Substitutions in a minibinder against LSm8

The target is the probable U6 snRNA-associated Sm-like protein LSm8 from Dictyostelia.

Target sequence: MAMLESYLKKQVLVLTADGRSIIGTLRGIDQTINVVLEKCHERVYSDEGIEVIPLGVHLIKGDDVAVIGEVDDELDKKLNLKEIIAEPMKPIVH

Starting binder sequence: GKKRLRAEFYVAFPPNDPDALIDRLIEFAEYILEVLEDGDYSPEEIEKYKRKLKGVVNAGKYDFSYLRDKLSPEKLKELEEIIEEIEEELQ

Co-folded model of the target and the binder:
């Protein structure tokens, strides 16, 4: 029994290797931990709050996955998006 | 470079093991902090590493906040310590 198969059809957060947070329903996973999420979005944190970018169905290559965790769908929707104010990530080039 | 982060940072956790998930988050952060301590990096490279660290802080503080009640006391302390260390580094 593969560990990630128990997460199928559950909402998960994937922290990517470059620090992005992508949340969606786990549609599929393979032995190299390539992950297909559906109804997913990315959270982009800024000093103005969080920007949510819909991605729909999205593949994340196993090499790009840093951490996967199950999220409580209702708590996550109510709390995290409204209360997150993060430091801005500005391009260096001006 | 074209360097992917290594396989030890991609991990699923068992449904009932919040400590293991947070362990992986902490290991990811510790690796990046070591890299930053060791190197003479361009400003662009430093910003990439800082984004990774901000991802850890955001995950630990917000995205996985509901797990904090499920962590062993030891793991919760480790999480809080790494977040403080990161926040000092990002100042």
């Amino acid at each position: 029994m593969a560990m990630l198969e128990s997460y199928l059809k559950k909402q998960v957060l994937v922290l990517t290797a470059d620090g992005r947070s992508i949340i969606g329903t786990l549609r599929g996973i393979d032995q190299t931990i390539n992950v297909v999420l559906e109804k997913c979005h990315e959270r982009v944190y800024s000093d103005e709050g969080i920007e949510v970018i819909p991605l729909g169905v999205h593949l994340i290559k196993g090499d790009d996955v840093a951490v996967i965790g199950e999220v409580d769908d209702e708590l996550d929707k109510k709390l995290n998006l409204k209360e997150i104010i993060a430091e801005p990530m500005k391009p260096i080039v001006h | 470079g074209k360097k992917r982060l290594r396989a030890e940072f991609y991990v699923a956790f068992p449904p009932n093991d919040p400590d293991a998930l947070i362990d992986r988050l902490i290991e990811f952060a510790e690796y990046i902090l070591e890299v930053l301590e060791d190197g003479d990096y361009s400003p662009e490279e430093i910003e990439k590493y800082k984004r990774k660290l901000k991802g850890v802080v955001n995950a630990g503080k917000y995205d996985f906040s509901y797990l904090r009640d499920k962590l062993s006391p030891e793991k919760l302390k480790e999480l809080e310590e790494i977040i403080e260390e990161i926040e000092e580094e990002l100042q």

All structures here are computed, so read every effect on binding as a prediction, not a measurement.

Step 1. Would Y10P be predicted to hurt the starting binder's grip on the target?

Result: No, predicted binding improves greatly, and Y10P is kept. The starting design has no reliable placement on the target, whereas this variant has one. The binder's loop residue P10 makes no lasting target contact, so the benefit may be indirect, perhaps through proline restricting the loop's shape.

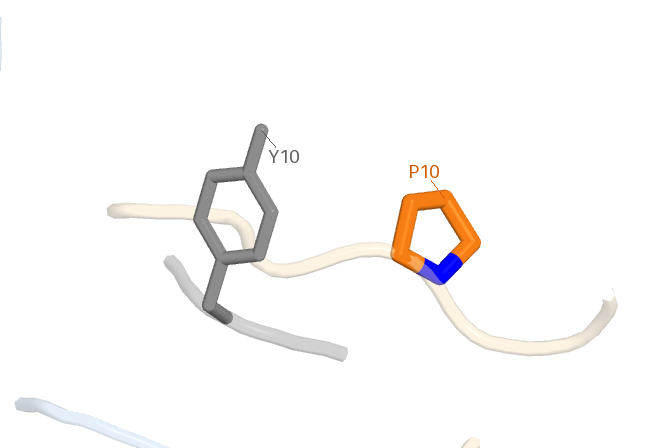
Y10P, old binder overlaid on the new pose, with the old side chain gray and the new one orange; target residues, blue in close-ups, are too distant to appear. Each close-up shows one of several predicted models, with close polar atoms joined by dashes; the description keeps to bonds found in a majority of the models.

Step 2. Would swapping the best design so far for its D63Q, S65V variant improve predicted binding?

Result: No, it is a setback and is dropped. In binder helix 2, D63 forms a salt bridge with target R43 and hydrogen bonds to target S21 and Y45. Of these bonds, Q63 keeps only the one to Y45. Binder V65 grazes target L79, the pose shifts, and binder Y62 leaves target Y45. The lost charge is a plausible cause, though D63Q is not tested alone.

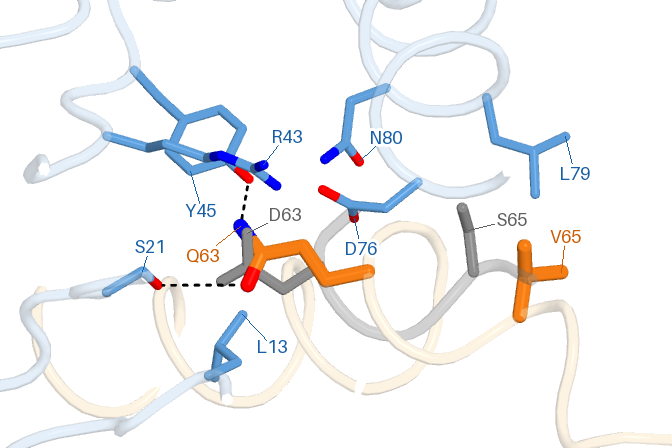
D63Q and S65V with target L13, S21, R43, Y45 and L79.

Step 3. Is the S65M variant predicted to bind better or worse than the best design so far?

Result: Neither; it is about the same and is not kept. Binder S65 has no stable contact, while methionine reaches target L79 and I84, and binder Y62 also meets I84. This added hydrophobic contact brings no evident benefit.

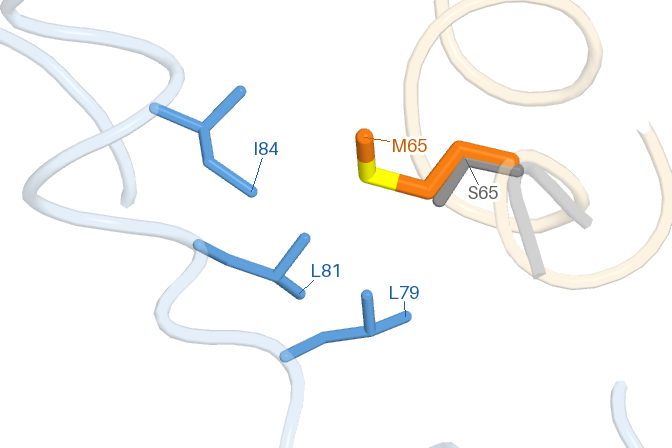
S65M with target L79, L81 and I84.

Step 4. Would L5V, F13G, F28A and K61Q together be expected to raise or lower binding?

Result: Lower it sharply, so the set is discarded. No reliable pose remains. Binder loop residue F13 had rested against target L4, Y7, I29, I33 and I68, and F28 of binder helix 1 against target L15, A17 and A66. Binder L5 and K61 had no lasting contacts, so losing one or both rings is the likelier cause.

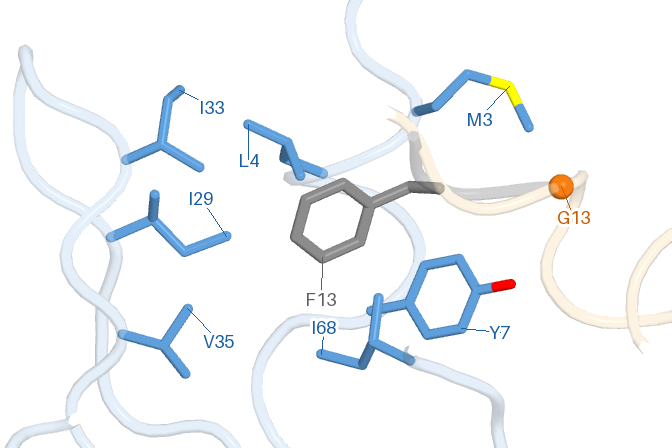
F13G overlaid on the earlier pose, with target L4, Y7, I29, I33 and I68.

Step 5. Would L25A with F64V weaken the binder's modelled hold on the target?

Result: Yes, severely, and the pair is dropped. The variant cannot be placed with confidence. L25 in binder helix 1 had brushed target L15 and V67, and F64 in helix 2 had leaned on target L13. Shrinking both may cost interface packing or support for the binder's own fold.

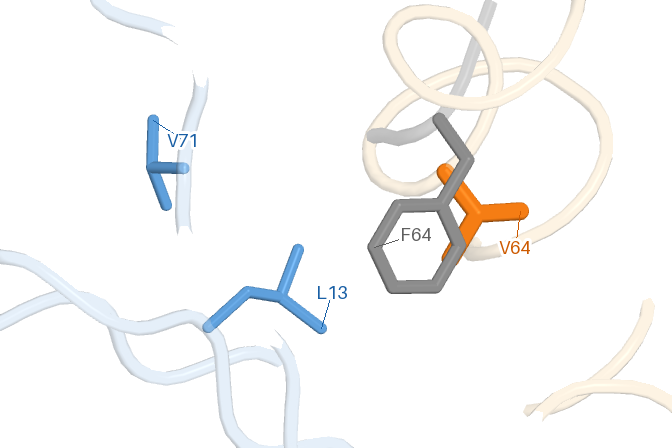
F64V with target L13 and V71.

Step 6. Would moving to the P14S, P15G variant improve predicted binding?

Result: No, it is a lateral change, and both prolines stay. In this binder loop, position 14 loses its backbone hydrogen bond to target Y7. P15 had packed against target M3, while glycine only skims M3 and Y7. These contacts seem dispensable here.

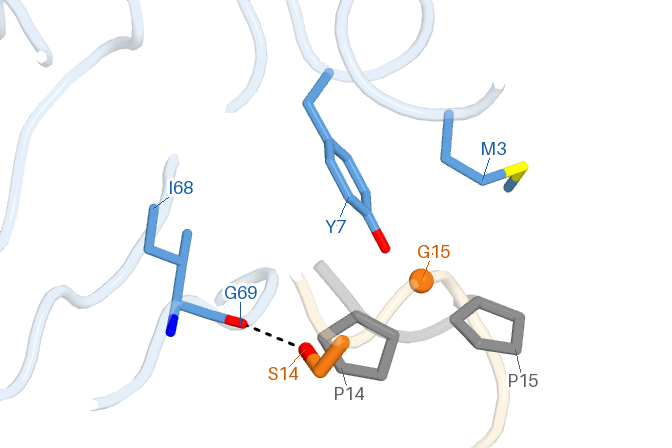
P14S and P15G with target M3, Y7, I68 and G69.

Step 7. Is a variant with G1P, A7K, N16G and S65A expected to bind better or worse than the best design so far?

Result: About the same, so it is set aside. Binder positions 1 and 7 make no stable contact before or after. N16G gives up a loop hydrogen bond to target E70, and binder A65 brushes target L79. New contacts may compensate: binder V11 meets target I68, and binder F13 and P15 add contacts with target Y7.

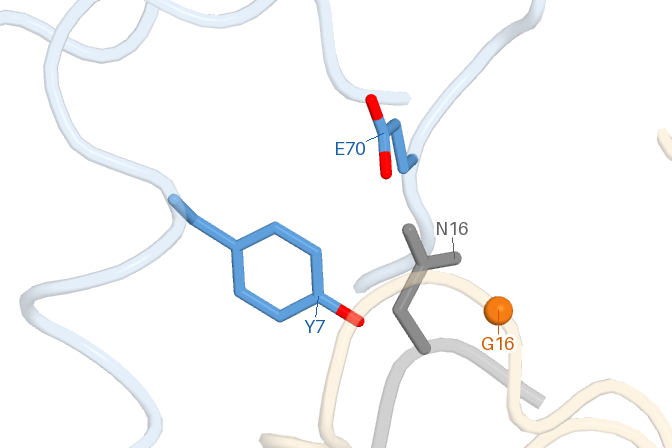
N16G with target Y7 and E70.

Step 8. Relative to the best design so far, would V11F with P15I raise or lower predicted binding?

Result: Neither; binding is likely unchanged, and the pair is not adopted. Binder V11 had packed against target I33 and V65, but phenylalanine finds no lasting partner. Binder position 15 trades target M3 for E70, the pose shifts, and binder Y66 loses target D72. The contacts do not explain why these losses are tolerated.

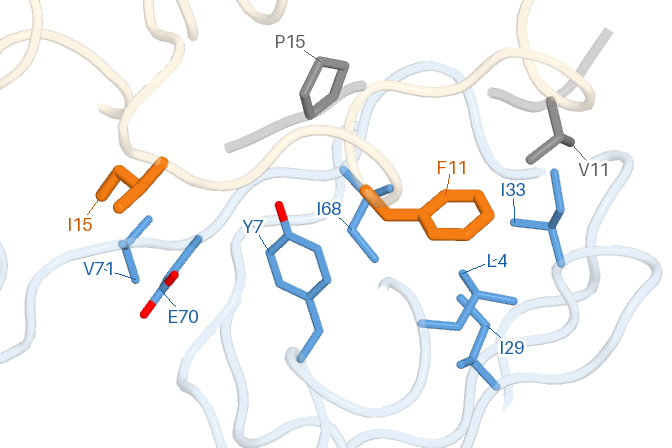
V11F and P15I, old binder overlaid on the new pose, with target Y7, I33, I68 and E70.

Step 9. Would L5A with F13P hurt the binder's predicted grip?

Result: No, it improves it, and both are carried forward. Binder position 5 still has no stable contact. P13 only grazes target L4 and I33, but neighboring binder P14 now packs against target Y7, I29 and I68, former partners of the ring. Proline may shape the loop so that its neighbor can cover this hydrophobic patch, although this step cannot separate the two substitutions.

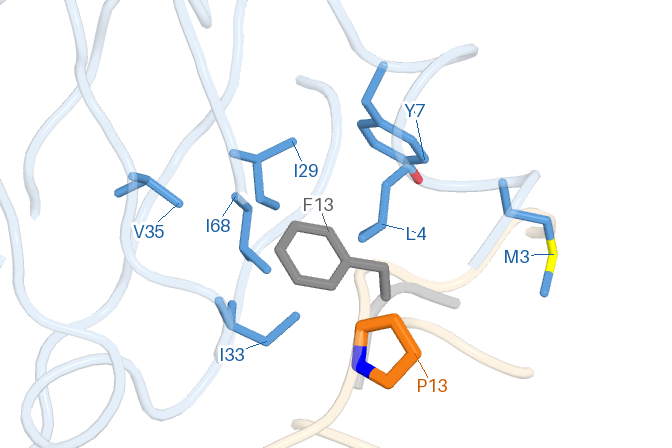
F13P with target L4, Y7, I29, I33 and I68.

Step 10. Would adding A12V, P15R, S65A and Y66W to the best design so far improve modelled binding?

Result: Yes, it is an improvement, and all four are kept. Binder A12 had only brushed target I33 and I68, whereas valine packs against both, plus L4 and Y7. Binder R15 trades proline's backbone hydrogen bond to target Y7 for packing along target S6, Y7 and K10 and a salt bridge with E70, despite the nearby positive charge of K10.

In binder helix 2, the light contact of position 65 moves from target L75 to L79. Binder W66 still covers target V71, D72 and L75 but lacks tyrosine's hydrogen bond to the E70 backbone. As the pose shifts, the binder's P13 backbone bonds to target Y7, binder P14 exchanges target Y7 and I29 for M3, and binder F9 leaves target A66. No single substitution can take the credit.

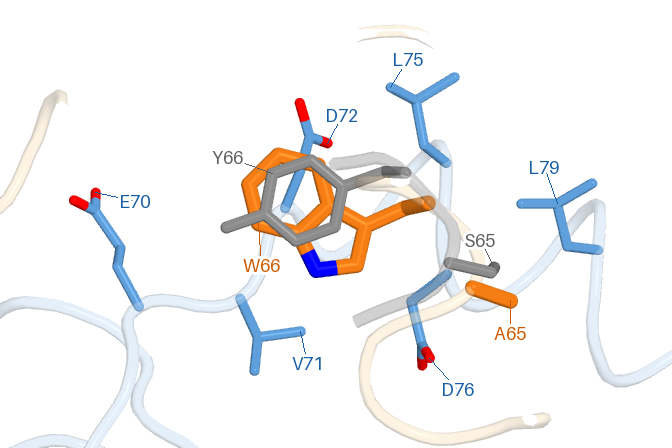
Y66W and S65A with target E70, V71, D72, L75 and L79.

Step 11. Is the V11M, G55Q variant predicted to bind better or worse than the best design so far?

Result: Worse, so it is dropped. Binder V11 shares a backbone hydrogen bond with target I68, while methionine instead packs against target I33. In binder helix 2, G55 had skimmed target L15 and G19, and glutamine adds hydrogen bonds to target S21 and the G19 backbone. Among other rearrangements, binder D63 loses its own bond to S21 and binder Y62 leaves target Y45. The new contacts may displace more useful ones.

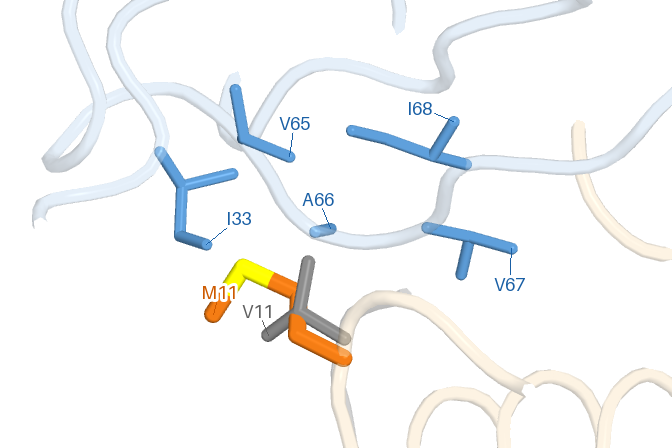
V11M with target I33, V65, A66, V67 and I68.

Step 12. Would R15P with A65S be expected to raise or lower binding?

Result: Lower it, most likely, so neither reversal is kept. Binder position 65 grazes target L79 either way. Proline at binder position 15 only brushes target M3 and Y7, giving up arginine's packing and its salt bridge with target E70, which is probably the larger loss.

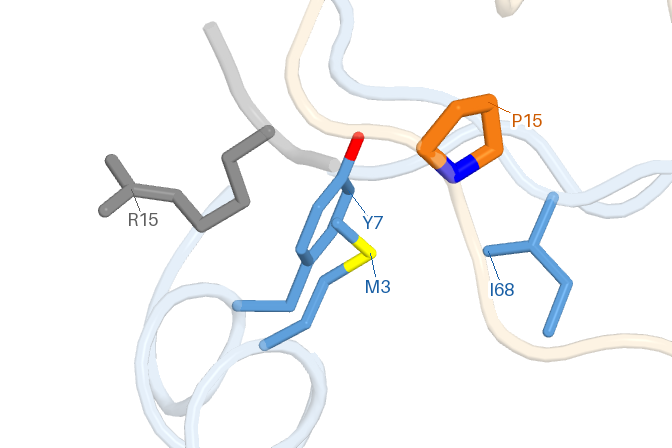
R15P, old binder overlaid on the new pose, with target M3, Y7 and I68.

Step 13. Would P13F loosen the binder's predicted hold?

Result: Yes, it weakens it, and proline stays. The ring packs against target L4, Y7, I29 and I68, and the backbone bond to Y7 survives. However, binder V12 loses target L4 and Y7, and binder P14 loses target M3, although binder W66 gains target D76. A large side chain here seems to compete with its neighbors for the same patch.

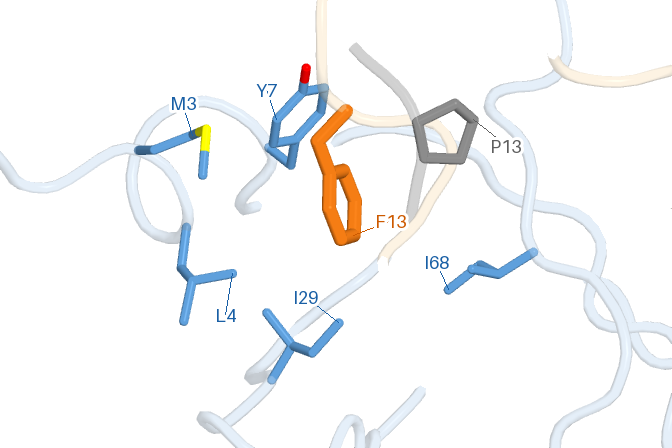
P13F with target M3, L4, Y7, I29 and I68.

Step 14. Would switching to the P13V, R51Y, V56Y, N58W variant improve predicted binding?

Result: No, it is a major setback and is discarded. No dependable pose is found. Besides replacing the loop proline, it puts three aromatics into binder helix 2, where R51 had brushed target D18 and G19, V56 had grazed target L15, and N58 had rested on target Y45. Crowding is plausible, but the cause cannot be singled out.

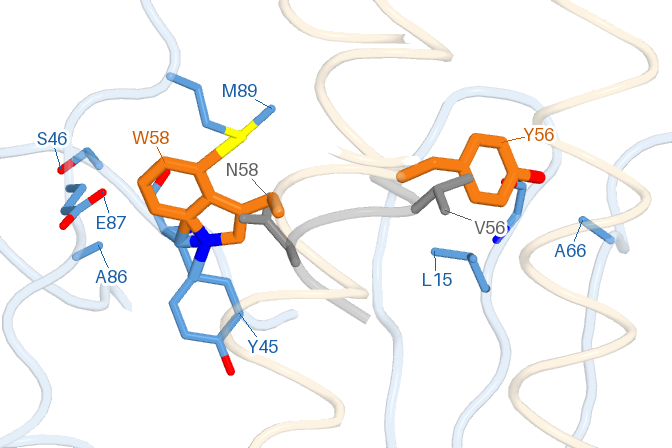
N58W and V56Y with target L15, T16, Y45, S46 and A66.

Step 15. Is the F64D variant expected to bind better or worse than the best design so far?

Result: Far worse, so phenylalanine stays. Binder F64 lies against target L13, V67 and G69, and with aspartate the binder has no reliable placement. Burying a charge on this largely nonpolar surface is probably costly. Step 5, which includes valine here, is also consistent with a need for a large hydrophobic side chain.

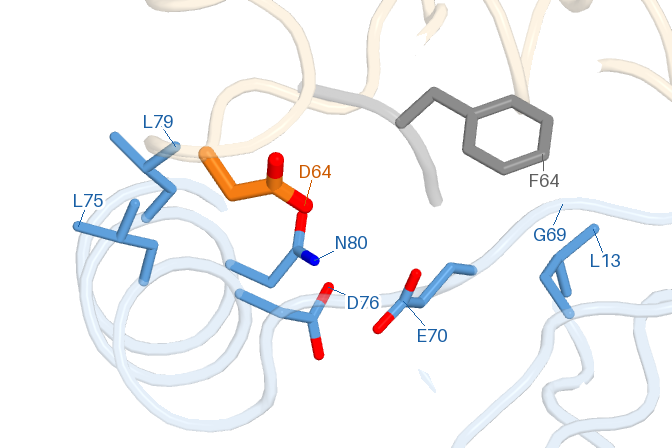
F64D overlaid on the earlier pose, with target L13, G69, E70 and L75.

Step 16. Relative to the best design so far, would P13I raise or lower predicted binding?

Result: Lower it, and it is not kept. Isoleucine packs against target L4, Y7 and I33, but the backbone hydrogen bond to Y7 disappears. Binder P14 loses target M3 and binder R15 loses target S6 and Y7, while binder W66 gains target D76. As with phenylalanine, more packing here appears to come at the expense of the surrounding loop.

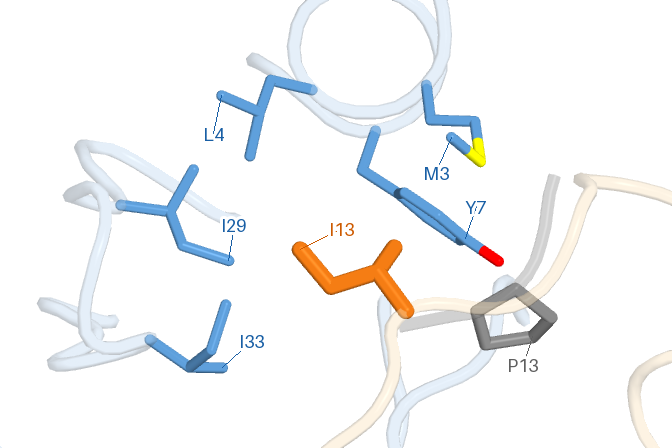
P13I, old binder overlaid on the new pose, with target M3, L4, Y7 and I33.

Step 17. Would R15E hurt the binder's modelled grip?

Result: Yes, it weakens it, and arginine stays. Glutamate forms a salt bridge with target K10, hydrogen bonds to target S6 and touches target Y7, but it sits near the negative charge of target E70. Each residue thus meets one opposite and one like charge. Pairing with E70, or arginine's longer packing surface, seems to be worth more.

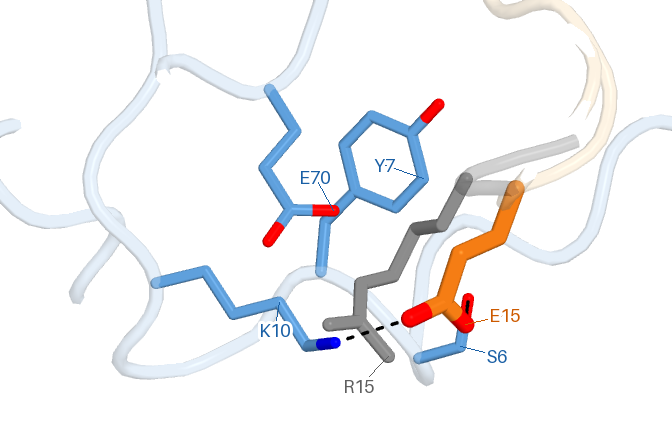
R15E with target S6, Y7, K10 and E70.

Step 18. Would replacing the best design so far with its P13I, V56Y variant improve predicted binding?

Result: No, it is a large setback and is dropped. The binder has no dependable pose. Since P13I alone does less harm, V56Y appears to add the extra damage, at least in this pairing. Binder V56 only grazes target L15, so tyrosine may crowd either the interface or the binder's own helices.

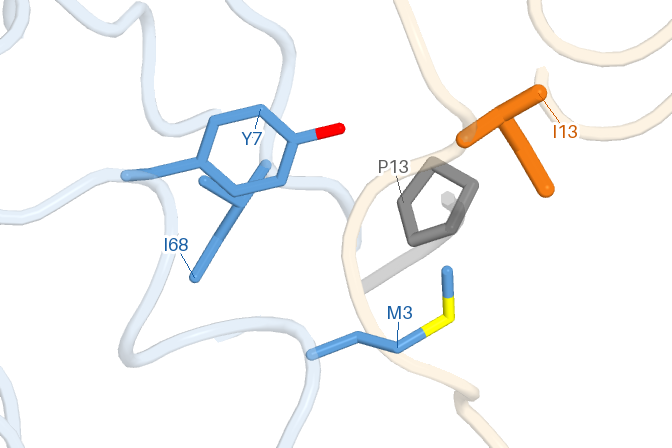
P13I with target M3, Y7 and I68.

The best design overall comes from step 10. It carries L5A, Y10P, A12V, F13P, P15R, S65A and Y66W, and is predicted to bind far better than the start.

Final binder sequence: GKKRARAEFPVVPPRNDPDALIDRLIEFAEYILEVLEDGDYSPEEIEKYKRKLKGVVNAGKYDFAWLRDKLSPEKLKELEEIIEEIEEELQ

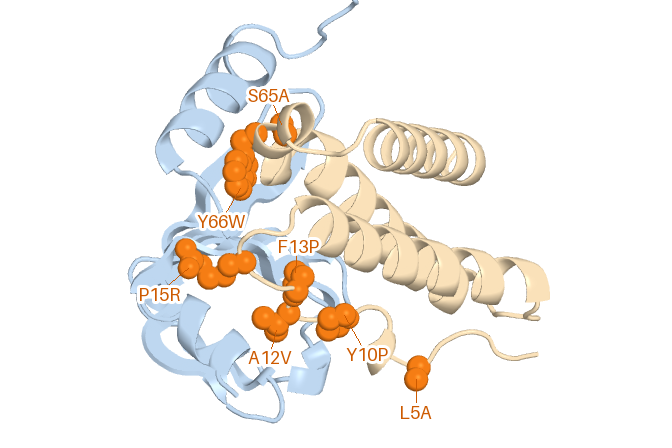
The final complex, with the target pale blue, the binder pale orange and side chains that differ from the start as orange spheres.

In the binder's loop, the predictions favor prolines at 10 and 13, apparently for shape, and V11 with its backbone bonded to target I68. The favored loop also sets a compact hydrophobic residue at 12 against target L4, Y7, I33 and I68, and arginine at 15 beside target E70.

On the binder's helices, they favor aromatics at 28 for target L15, A17 and A66, at 64 for target L13, V67 and G69, and at 66 for target V71, D72 and L75, along with aspartate at 63 for target S21, R43 and Y45. Of these four positions, only 64 is tested alone. Binder L21, R24, K52, N58 and Y62 complete the interface.

The predictions argue against phenylalanine or isoleucine at binder position 13, a negative charge at 15 or 64, tyrosine at 56, and shrinking several hydrophobic anchors at once. They also disfavor new contacts won by displacing those of other binder residues.